# Antibody substitutions against a RelE/StbE family toxin

The target is a RelE/StbE family addiction module toxin from Bacteria.

Target sequence: MRFLYSKNAQKQFKKLDSAIQKRIKDYTQELQKLENPRKRGKALAGNLSGFWRYRVGDYRIICEIIDSELIIYAINITHRSRAYQ

Starting design, an antibody Fv with heavy chain H: and light chain L:, each numbered sequentially from its first residue: VH: EVKLQESGGGLVQPGGSMKLSCVASGFTSKYVVMSWVRQSPEKGLEWVAEIEIVLGPDATHYAESVKGKFIISRDDSKSRLYLQMNSLRAEDTGIYYCVLEEQPRPYISYWGQGTSVTVSS VL: DIQLTQSPAFMAASPGEKVTITCSVSSSDVSDDLHWYQQKSETSPKPWIYGASNLASGVPVRFSGSGSGTSYSLTISSMEAEDAATYYCQQDDPDPVTFGGGTKLEIK

Co-folded model of the target and the binder:
């Protein structure tokens, strides 16, 4: 499956230091190799039901897995200590 | 087929306010980026503001030239986009286009016909 | 902000001629996120080429796009009268989105 970023997630990614950027790139490259991207991460519940969360260090990547398009779509990348920014 | 229609343009005095609307239909993705782009003879094409429509809170971004003056918003039905323009100046004169991009990339952008805004005393 | 400089600003071509329009980018941070639009008089811009080299739906195959880094081009292999228009390049990464000043292409 392809891993793609929303415009907002791209802006969030670019604000990260280069070490975290590399870790996220490496992590998402491995995700794209999986037949089932849901073998990693966790489903979200409540108001975020239908979204998937991946963890890389202290950062959370909120995604929707779009099975019909074979896309993992990242919509938000934030530090675990912040709810919304 | 995606269709966009702008409205709300016209003549306004400097310092005045105006609200543009755009009705969008025919897109199938629940993830879209909607934008306002303006065109004038002096500055050409200029991106003004965008709103990213996702299942969470909308993300908005503005050109530096309009920060604090313009407010992009949308109807909860997701069929209508707005641009509230305040403290208008002559340099805000132009044709304002509503633009929609279906996500994820690489989706092609769709443009409305534009609505004309003239800021003149 | 990324500055896009189009060259030439104005060009005329006879039917059948090869046309090349260039877009120079002020920074190499603009990878393959360069797009082209066609605008005819009294109409809105139309997507023409996206991601430097991909033709939008309905664009004739005589059009092509190429380039990387700081230099991009739009090429028409054989000019036709309907190709007379103004062409704009645009980048959408990094922020903010910026456009070139346009190249007005006329038929001789």
């Amino acid at each position: 499956m392809r891993f793609l970023y929303s415009k907002n997630a791209q802006k969030q990614f670019k604000k990260l230091d280069s070490a975290i950027q590399k870790r996220i790139k490496d992590y998402t490259q491995e995700l794209q190799k999986l037949e089932n991207p849901r073998k990693r991460g966790k489903a979200l519940a409540g108001n975020l039901s239908g979204f998937w969360r991946y963890r890389v260090g202290d950062y959370r990547i909120i995604c929707e897995i779009i099975d019909s398009e074979l896309i993992i779509y990242a919509i938000n990348i934030t530090h675990r200590s912040r709810a919304y920014q | 087929e995606v269709k966009l229609q702008e409205s709300g343009g016209g003549l306004v005095q400097p310092g005045g306010s105006m609200k543009l609307s755009c009705v969008a239909s025919g897109f199938t993705s629940k993830y879209v980026v909607m934008s306002w782009v303006r065109q004038s003879p002096e500055k050409g094409l200029e991106w003004v503001a965008e709103i990213e429509i996702v299942l969470g809170p909308d993300a908005t971004h503005y050109a530096e030239s309009v920060k604090g003056k313009f407010i992009i918003s949308r109807d909860d039905s997701k069929s209508r986009l707005y641009l509230q323009m305040n403290s208008l100046r002559a340099e805000d004169t132009g044709i304002y286009y509503c633009v929609l991009e279906e996500q994820p990339r690489p989706y092609i952008s769709y443009w409305g016909q534009g609505t004309s805004v003239t800021v003149s005393s | 902000d990324i500055q896009l400089t189009q060259s030439p600003a104005f060009m005329a071509a006879s039917p059948g001629e090869k046309v090349t329009i260039t877009c120079s980018v002020s920074s190499s941070d603009v990878s393959d996120d360069l797009h082209w639009y066609q605008q005819k008089s009294e109409t809105s811009p139309k997507p023409w080429i996206y991601g430097a080299s991909n033709l939008a739906s309905g664009v004739p195959v005589r059009f092509s796009g190429s380039g990387s880094g700081t230099s991009y081009s739009l090429t028409i292999s054989s000019m036709e009268a309907e190709d007379a228009a103004t062409y704009y390049c645009q980048q959408d990464d990094p922020d903010p989105v910026t456009f070139g000043g346009g190249t007005k292409l006329e038929i001789k």

All structures here, and all effects on binding, come from computed predictions; none has been measured in a laboratory.

## Trial 1: H:Y31F and H:L55N

Problem: The starting design is the first template. H:Tyr31 in CDR-H1 becomes phenylalanine and H:Leu55 in CDR-H2 becomes asparagine. How does the pair compare with the template?

Solution: With H:Y31F and H:L55N together, the design ranks lower, so the template stays as it is. In the template, H:Tyr31 hydrogen-bonds to target Glu64 and lies against target Glu64, Tyr73 and Ile75, while H:Leu55 covers target Phe51. The model gives neither new residue a reliable placement. Phenylalanine lacks the hydroxyl and asparagine is polar where leucine was greasy, so either loss could contribute; this trial cannot separate them.

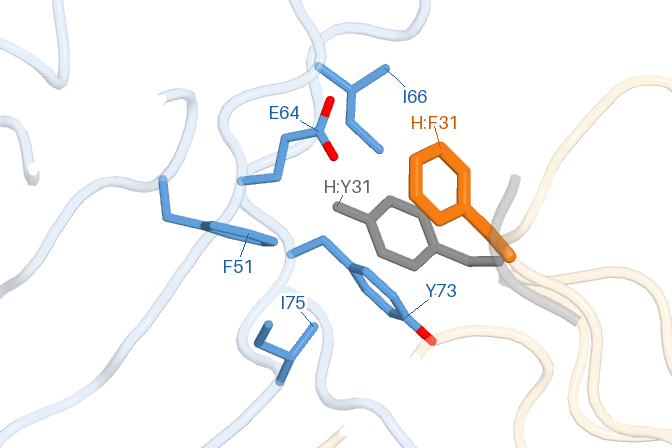
Close-up of H:Y31F laid onto the template's pose, with the old side chain in gray, the new one in orange and target Phe51, Glu64, Ile66, Tyr73 and Ile75 in blue. Only one of the repeated predictions is pictured each time, with dashes for its possible hydrogen bonds; the text counts only contacts that most of the models share.

## Trial 2: H:P57F and H:Q103R

Problem: H:Pro57 in CDR-H2 becomes phenylalanine, and H:Gln103 in CDR-H3 becomes arginine. Does a bulky ring plus a positive charge help or hurt?

Solution: The calculation favors H:P57F with H:Q103R, and the pair is carried into the new template. H:Pro57 has no steady contact with the target, whereas H:Phe57 rests on target Tyr84. H:Gln103 hydrogen-bonds to target Tyr73 and packs against it; H:Arg103 instead sits near target Lys7, a like charge. Nearby, H:Glu50 now packs on Lys7, but H:Glu101 loses its salt bridge to that lysine. The aromatic contact may help, though these mixed changes do not show which substitution matters.

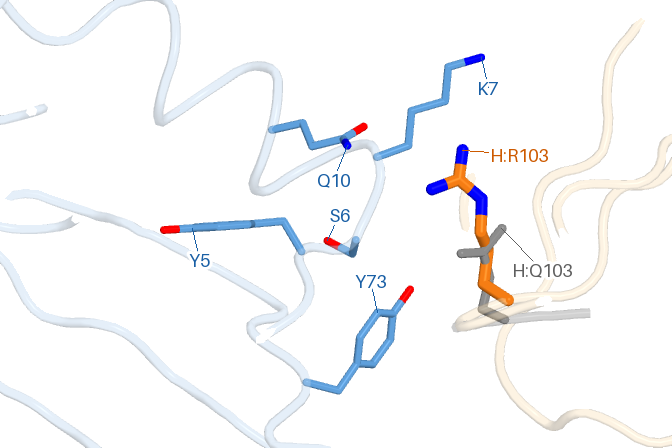
Close-up of H:Q103R with target Tyr5, Ser6, Lys7, Gln10 and Tyr73.

## Trial 3: H:P104W and L:D95S

Problem: H:Pro104 in CDR-H3 becomes tryptophan, and L:Asp95 in CDR-L3 becomes serine. What does the model make of a much larger ring on one chain and a lost charge on the other?

Solution: H:P104W with L:D95S is expected to be a weaker binder, and the template is kept. There, H:Pro104 packs on target Ile71 and Tyr73, and L:Asp95 forms a salt bridge with target Lys11. Neither replacement is placed with confidence. Serine cannot supply the negative charge that lysine pairs with, which probably costs something, but the share due to tryptophan remains unknown.

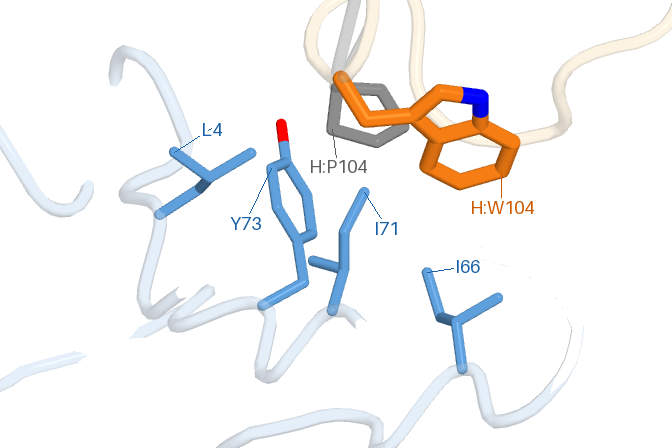
Close-up of H:P104W with target Leu4, Ile66, Ile71 and Tyr73.

## Trial 4: H:P104G

Problem: Now H:Pro104 changes alone, to glycine. How much does this one CDR-H3 side chain matter?

Solution: H:P104G ranks far lower, and the template does not change. H:Pro104 touches target Ile71 and Tyr73, a largely hydrophobic patch. With glycine, the model finds no dependable arrangement at this position. The likely reason is that glycine has no side chain with which to cover the patch.

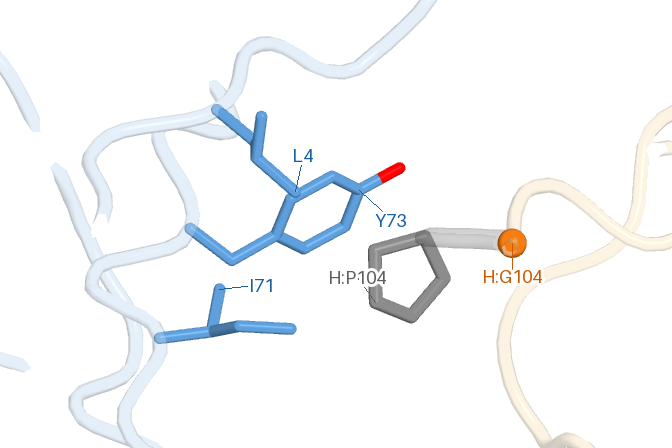
Close-up of H:P104G laid onto the template's pose, with target Leu4, Ile71 and Tyr73.

## Trial 5: H:L55V and H:R105D

Problem: H:Leu55 in CDR-H2 becomes valine, and H:Arg105 in CDR-H3 becomes aspartate, reversing its charge. Is the result better, worse or level?

Solution: H:L55V and H:R105D leave the predicted ranking about level, so neither is adopted. H:Leu55 makes only slight contact with target Phe51 in this template, and H:Val55 packs on it. H:Arg105 lies near target Arg2, two positive charges together; H:Asp105 forms a salt bridge with Arg2 instead. H:Arg103 also moves out of its unfavorable closeness to target Lys7. These look like gains on paper, and the contacts do not explain why the ranking fails to follow.

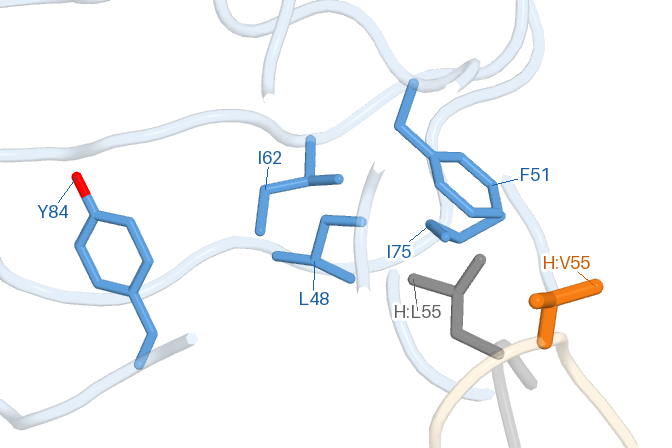
Close-up of H:L55V with target Leu48, Phe51, Ile62, Ile75 and Tyr84.

## Trial 6: H:L55V

Problem: The valine at H:55 is tried without any partner. Does it shift the balance by itself?

Solution: On its own, H:L55V is neither favored nor disfavored to any clear degree, and the template stands. H:Val55 packs on target Leu48, Phe51 and Ile75, where H:Leu55 only grazes Phe51. H:Pro104 gains target Ile66, while H:Glu50 no longer packs on target Lys7. Valine is still hydrophobic, which plausibly explains why this greasy pocket accepts it.

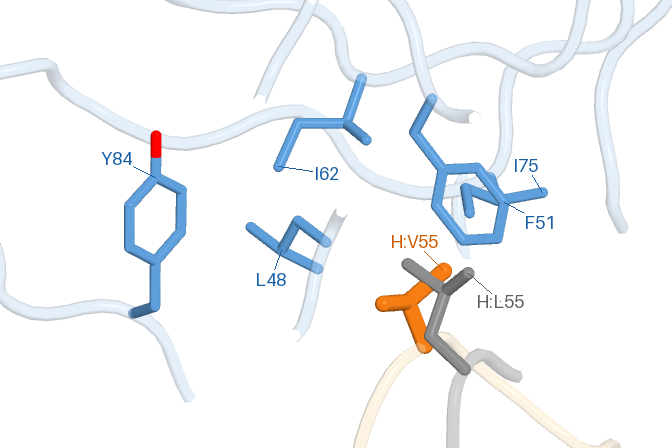
Close-up of H:L55V, made alone, with target Leu48, Phe51, Ile62, Ile75 and Tyr84.

## Trial 7: H:V54W

Problem: H:Val54, next door in CDR-H2, becomes tryptophan. Does more hydrophobic surface mean a better interface?

Solution: The modelled interface deteriorates with H:V54W, and valine is retained. H:Val54 packs on target Ile75; H:Trp54 has no trustworthy position from which contacts could be read. Tryptophan is far larger than valine, so a lack of room is a reasonable guess, though not one the contacts prove.

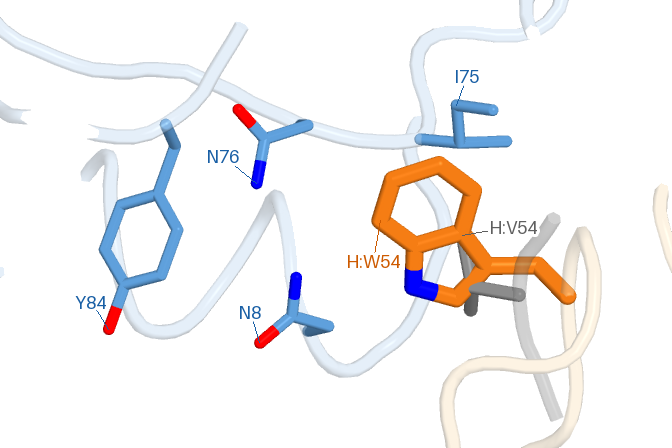
Close-up of H:V54W with target Asn8, Ile75, Asn76 and Tyr84.

## Trial 8: H:F57L and H:A59L

Problem: Two CDR-H2 positions change to leucine: H:Phe57, which gives up its ring, and H:Ala59, which grows. Do they add up to a change?

Solution: H:F57L with H:A59L comes out roughly even with the template, which is kept. H:Leu57 loses the contact that H:Phe57 makes with target Tyr84, and H:Leu59 packs on target Asn8 just as H:Ala59 does. Around them, H:Val54 trades target Ile75 for Asn8, H:Leu55 reaches target Asn76 and H:Pro104 reaches target Ile66. The gains and losses may offset one another.

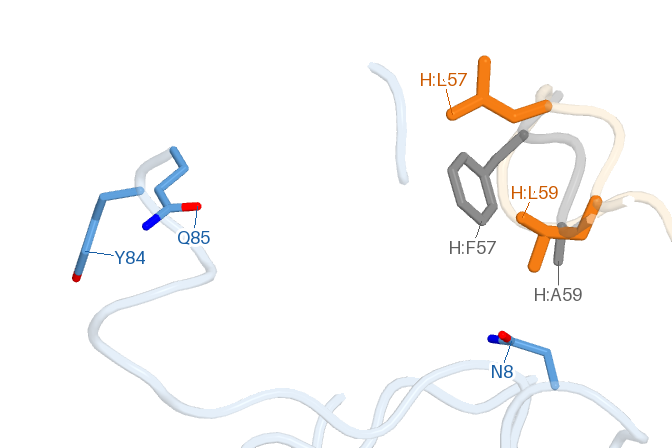
Close-up of H:F57L and H:A59L with target Asn8, Tyr84 and Gln85.

## Trial 9: H:L55M

Problem: H:Leu55 becomes methionine, another hydrophobic residue of similar size. Can the calculation tell them apart?

Solution: Hardly: H:L55M ranks about equal, and leucine remains in the template. H:Met55 packs on target Phe51, which H:Leu55 only lightly meets. Since both side chains are hydrophobic and similar in bulk, near-equivalence is unsurprising.

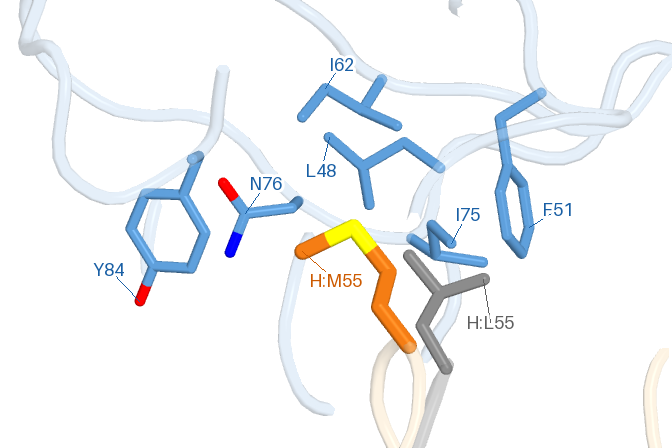
Close-up of H:L55M with target Leu48, Phe51, Ile62, Ile75, Asn76 and Tyr84.

## Trial 10: H:A59T and L:D92V

Problem: H:Ala59 in CDR-H2 becomes threonine, and L:Asp92 in CDR-L3 becomes valine. One position touches the target and the other does not. What follows?

Solution: Together, H:A59T and L:D92V are expected to give a stronger binder, and both enter the template. Yet H:Thr59 has a weaker hold on target Asn8 than H:Ala59 does, and position L:92 has no steady target contact before or after. The one listed gain is elsewhere, where H:Pro104 now packs on target Ile66. The contacts leave the improvement largely unexplained, and credit cannot be divided.

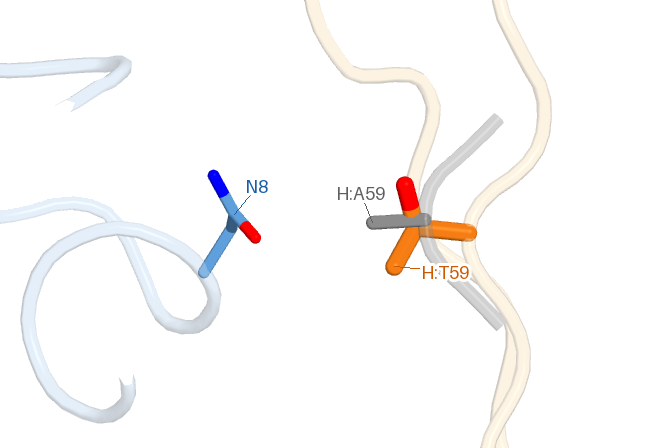
Close-up of H:A59T with target Asn8.

## Trial 11: H:R103L

Problem: H:Arg103 in CDR-H3, part of the template since the second trial, becomes leucine. Is its charged, polar end needed?

Solution: H:R103L is strongly disfavored by the calculation, so arginine stays. In the current template, the side chain of H:Arg103 hydrogen-bonds to the backbone of target Tyr5 and packs on target Lys7. H:Leu103 cannot be positioned with confidence. Leucine's side chain cannot form hydrogen bonds, and that loss probably matters here.

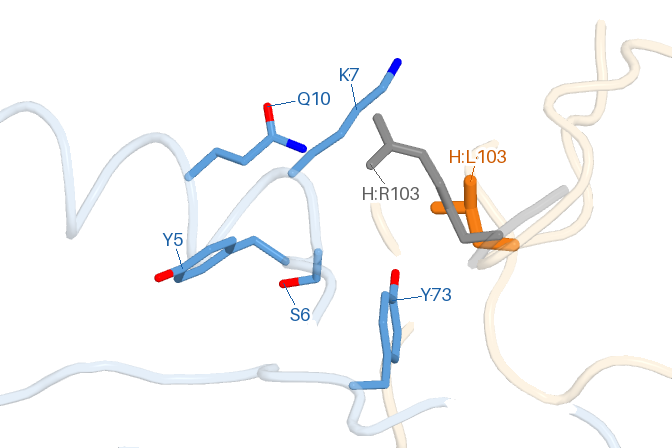
Close-up of H:R103L with target Tyr5, Ser6, Lys7, Gln10 and Tyr73.

## Trial 12: H:E52D and H:R105P

Problem: H:Glu52 in CDR-H2 becomes aspartate, keeping its charge but shortening, and H:Arg105 in CDR-H3 becomes proline. Is this a mild change or a serious one?

Solution: Serious: H:E52D with H:R105P ranks far lower, and the template is unchanged. H:Glu52 packs on target Lys7, and its side chain hydrogen-bonds to the backbone of target Asn8. H:Arg105 packs on target Ile71 despite lying near the like charge of target Arg2. Neither new residue has a settled position. Aspartate may be too short to replace glutamate's contacts, but the proline could be equally to blame.

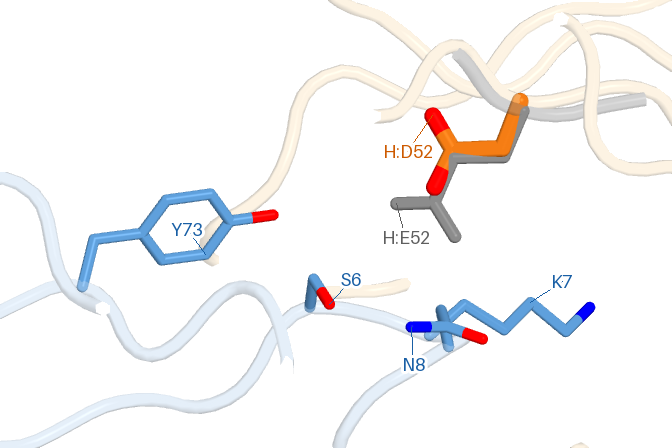
Close-up of H:E52D laid onto the template's pose, with target Ser6, Lys7, Asn8 and Tyr73.

## Trial 13: H:L55I and H:F57Y

Problem: H:Leu55 becomes isoleucine, and H:Phe57 becomes tyrosine. Both are close relatives of what they replace. Does either nuance register?

Solution: No clear difference appears for H:L55I with H:F57Y, and the template is retained. H:Leu55 now packs on target Phe51, Ile62, Ile75 and Asn76; H:Ile55 keeps the first three and exchanges Asn76 for target Leu48. H:Phe57 lightly touches target Tyr84, and H:Tyr57 lightly touches target Asn76. The hydrophobic character at H:55 is preserved, which fits the level result.

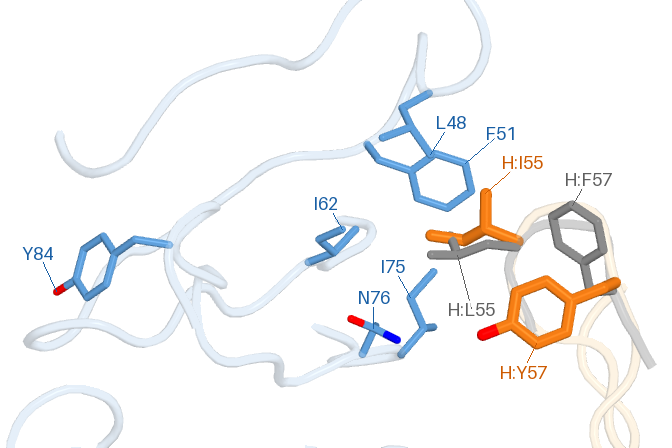
Close-up of H:L55I and H:F57Y with target Leu48, Phe51, Ile62, Ile75, Asn76 and Tyr84.

## Trial 14: H:P104L

Problem: H:Pro104 in CDR-H3 becomes leucine, a larger and more flexible hydrophobic residue. Does the patch beneath it respond?

Solution: The modelled interface improves with H:P104L, which joins the template. Proline and leucine pack on the same target residues, Ile66, Ile71 and Tyr73. The differences lie around them: H:Tyr31 gains contact with Ile66, and H:Arg103 gains a hydrogen bond to target Gln10 and packing on Tyr73, while H:His61 loses target Lys11. Leucine's extra hydrophobic bulk probably suits this patch.

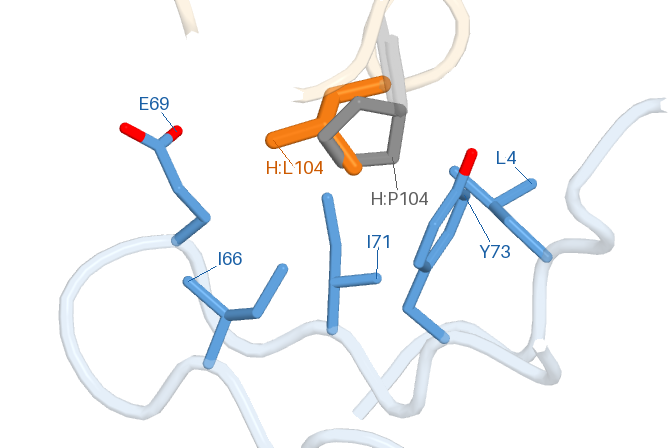
Close-up of H:P104L with target Leu4, Ile66, Glu69, Ile71 and Tyr73.

## Trial 15: H:L55N

Problem: H:Leu55 becomes asparagine, this time alone. Can a polar side chain do leucine's job?

Solution: H:L55N is expected to be a weaker binder, and leucine is kept. H:Leu55 packs on target Phe51, Ile62, Ile75 and Asn76. H:Asn55 has only faint contact with Phe51 and target Glu64. A polar group is a likely mismatch for a mostly hydrophobic pocket.

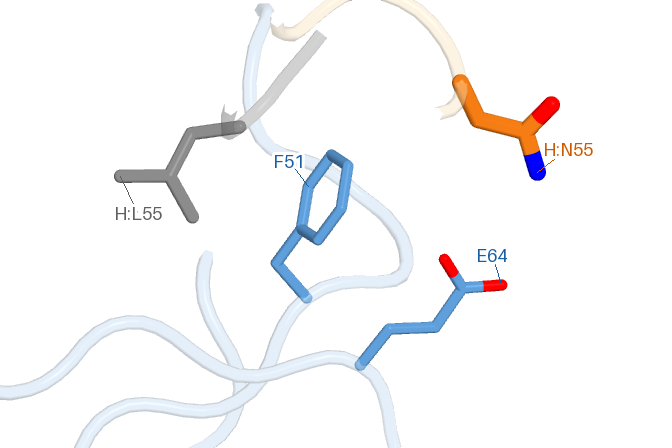
Close-up of H:L55N, with the old binder laid onto the new pose, and target Phe51 and Glu64.

## Trial 16: H:Y31F

Problem: H:Tyr31 in CDR-H1 becomes phenylalanine with no other change. The ring stays and the hydroxyl goes. Does that matter?

Solution: H:Y31F ranks lower, and tyrosine remains in the template. Both residues pack on target Glu64, Ile66 and Tyr73. What disappears is the hydrogen bond from H:Tyr31 to Glu64. With the packing otherwise the same, that lost bond is the most plausible reason.

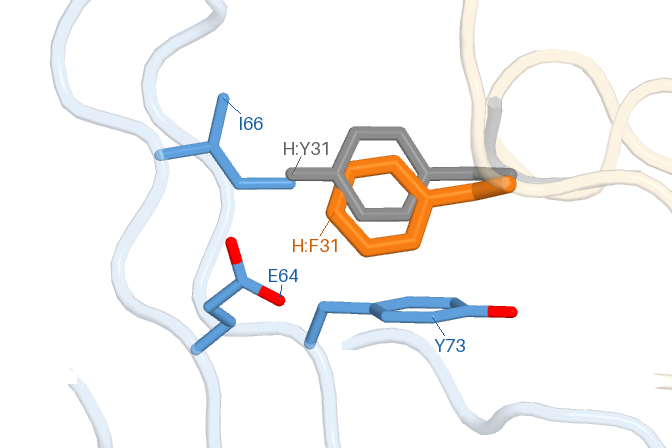
Close-up of H:Y31F, made alone, with target Glu64, Ile66 and Tyr73.

## Trial 17: H:K30R and L:D93G

Problem: H:Lys30 in CDR-H1 becomes arginine, keeping its positive charge, and L:Asp93 in CDR-L3 becomes glycine, losing its negative one. Which way does the ranking move?

Solution: The calculation favors H:K30R with L:D93G, and both are carried into the template. H:Arg30 keeps the salt bridge to target Glu64 that H:Lys30 makes. L:Asp93 packs on target Lys14, and L:Gly93 scarcely meets it. One contact is kept and another weakened, so the contacts do not account for the gain, nor do they say which substitution brings it.

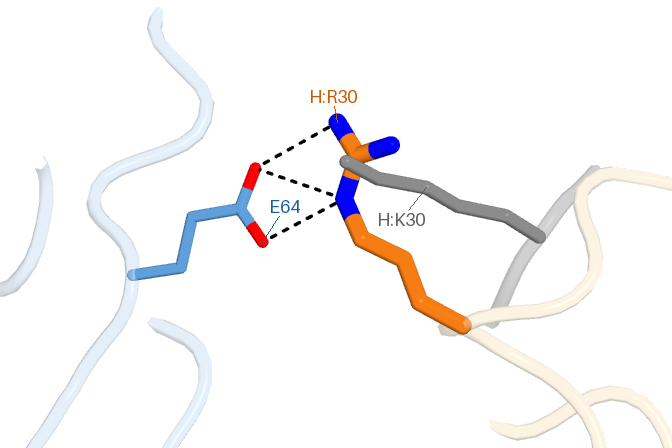
Close-up of H:K30R with target Glu64.

## The design after the last trial

The template left by trial 17 is the best design overall, and it ranks far higher than the starting design. It carries H:K30R, H:P57F, H:A59T, H:Q103R, H:P104L, L:D92V and L:D93G.

Final sequence: VH: EVKLQESGGGLVQPGGSMKLSCVASGFTSRYVVMSWVRQSPEKGLEWVAEIEIVLGFDTTHYAESVKGKFIISRDDSKSRLYLQMNSLRAEDTGIYYCVLEERLRPYISYWGQGTSVTVSS VL: DIQLTQSPAFMAASPGEKVTITCSVSSSDVSDDLHWYQQKSETSPKPWIYGASNLASGVPVRFSGSGSGTSYSLTISSMEAEDAATYYCQQVGPDPVTFGGGTKLEIK

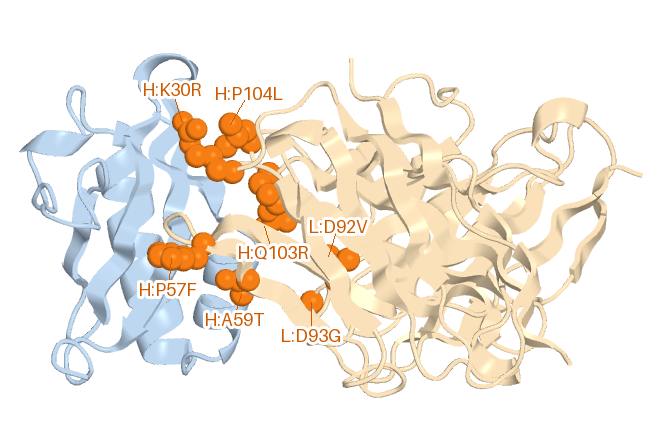
The whole final complex, with the target in pale blue, the binder in pale orange and the side chains that differ from the start as orange spheres.

## What this target wants from a binder

The predictions favor a heavy chain that matches a greasy patch with hydrophobic side chains and answers the charges around it. At H:104, over target Ile66, Ile71 and Tyr73, leucine ranks above proline, and glycine falls far below it. Tryptophan also does poorly there, though only alongside L:D95S. At H:55, over target Phe51, Ile62 and Ile75, the need is for a hydrophobic residue rather than one exact shape: leucine, valine and methionine rank about level, isoleucine does so in a pair, and asparagine is worse. H:54 is better left as valine than enlarged to tryptophan.

Polar contacts need more precision. H:Tyr31 is favored over phenylalanine, apparently for its hydrogen bond to target Glu64. A positive residue at H:30 pairs with the same glutamate; arginine arrives in a favored pair, so its edge over lysine is unproven. H:Arg103 is strongly preferred to leucine, and in the final model it bonds to the backbone of target Tyr5 and to target Gln10.

Target Lys7, Lys11 and Lys14 call for negative charge. H:Glu50 and L:Asp95 pair with Lys11, H:Glu50 also with Lys7, and L:Asp33 with Lys14. H:Glu50 and L:Asp33 are never varied, and the poor results for L:D95S and H:E52D come from pairs, so the case for these acids is suggestive. Not every acid is essential: L:D93G belongs to a favored pair.

Some positions are forgiving or unresolved. H:57 accepts phenylalanine, leucine or tyrosine in the combinations tried, and H:R105D brings no visible gain despite its new salt bridge. The predictions advise against polar residues at H:55, a missing side chain at H:104 and an uncharged hydrophobic residue at H:103.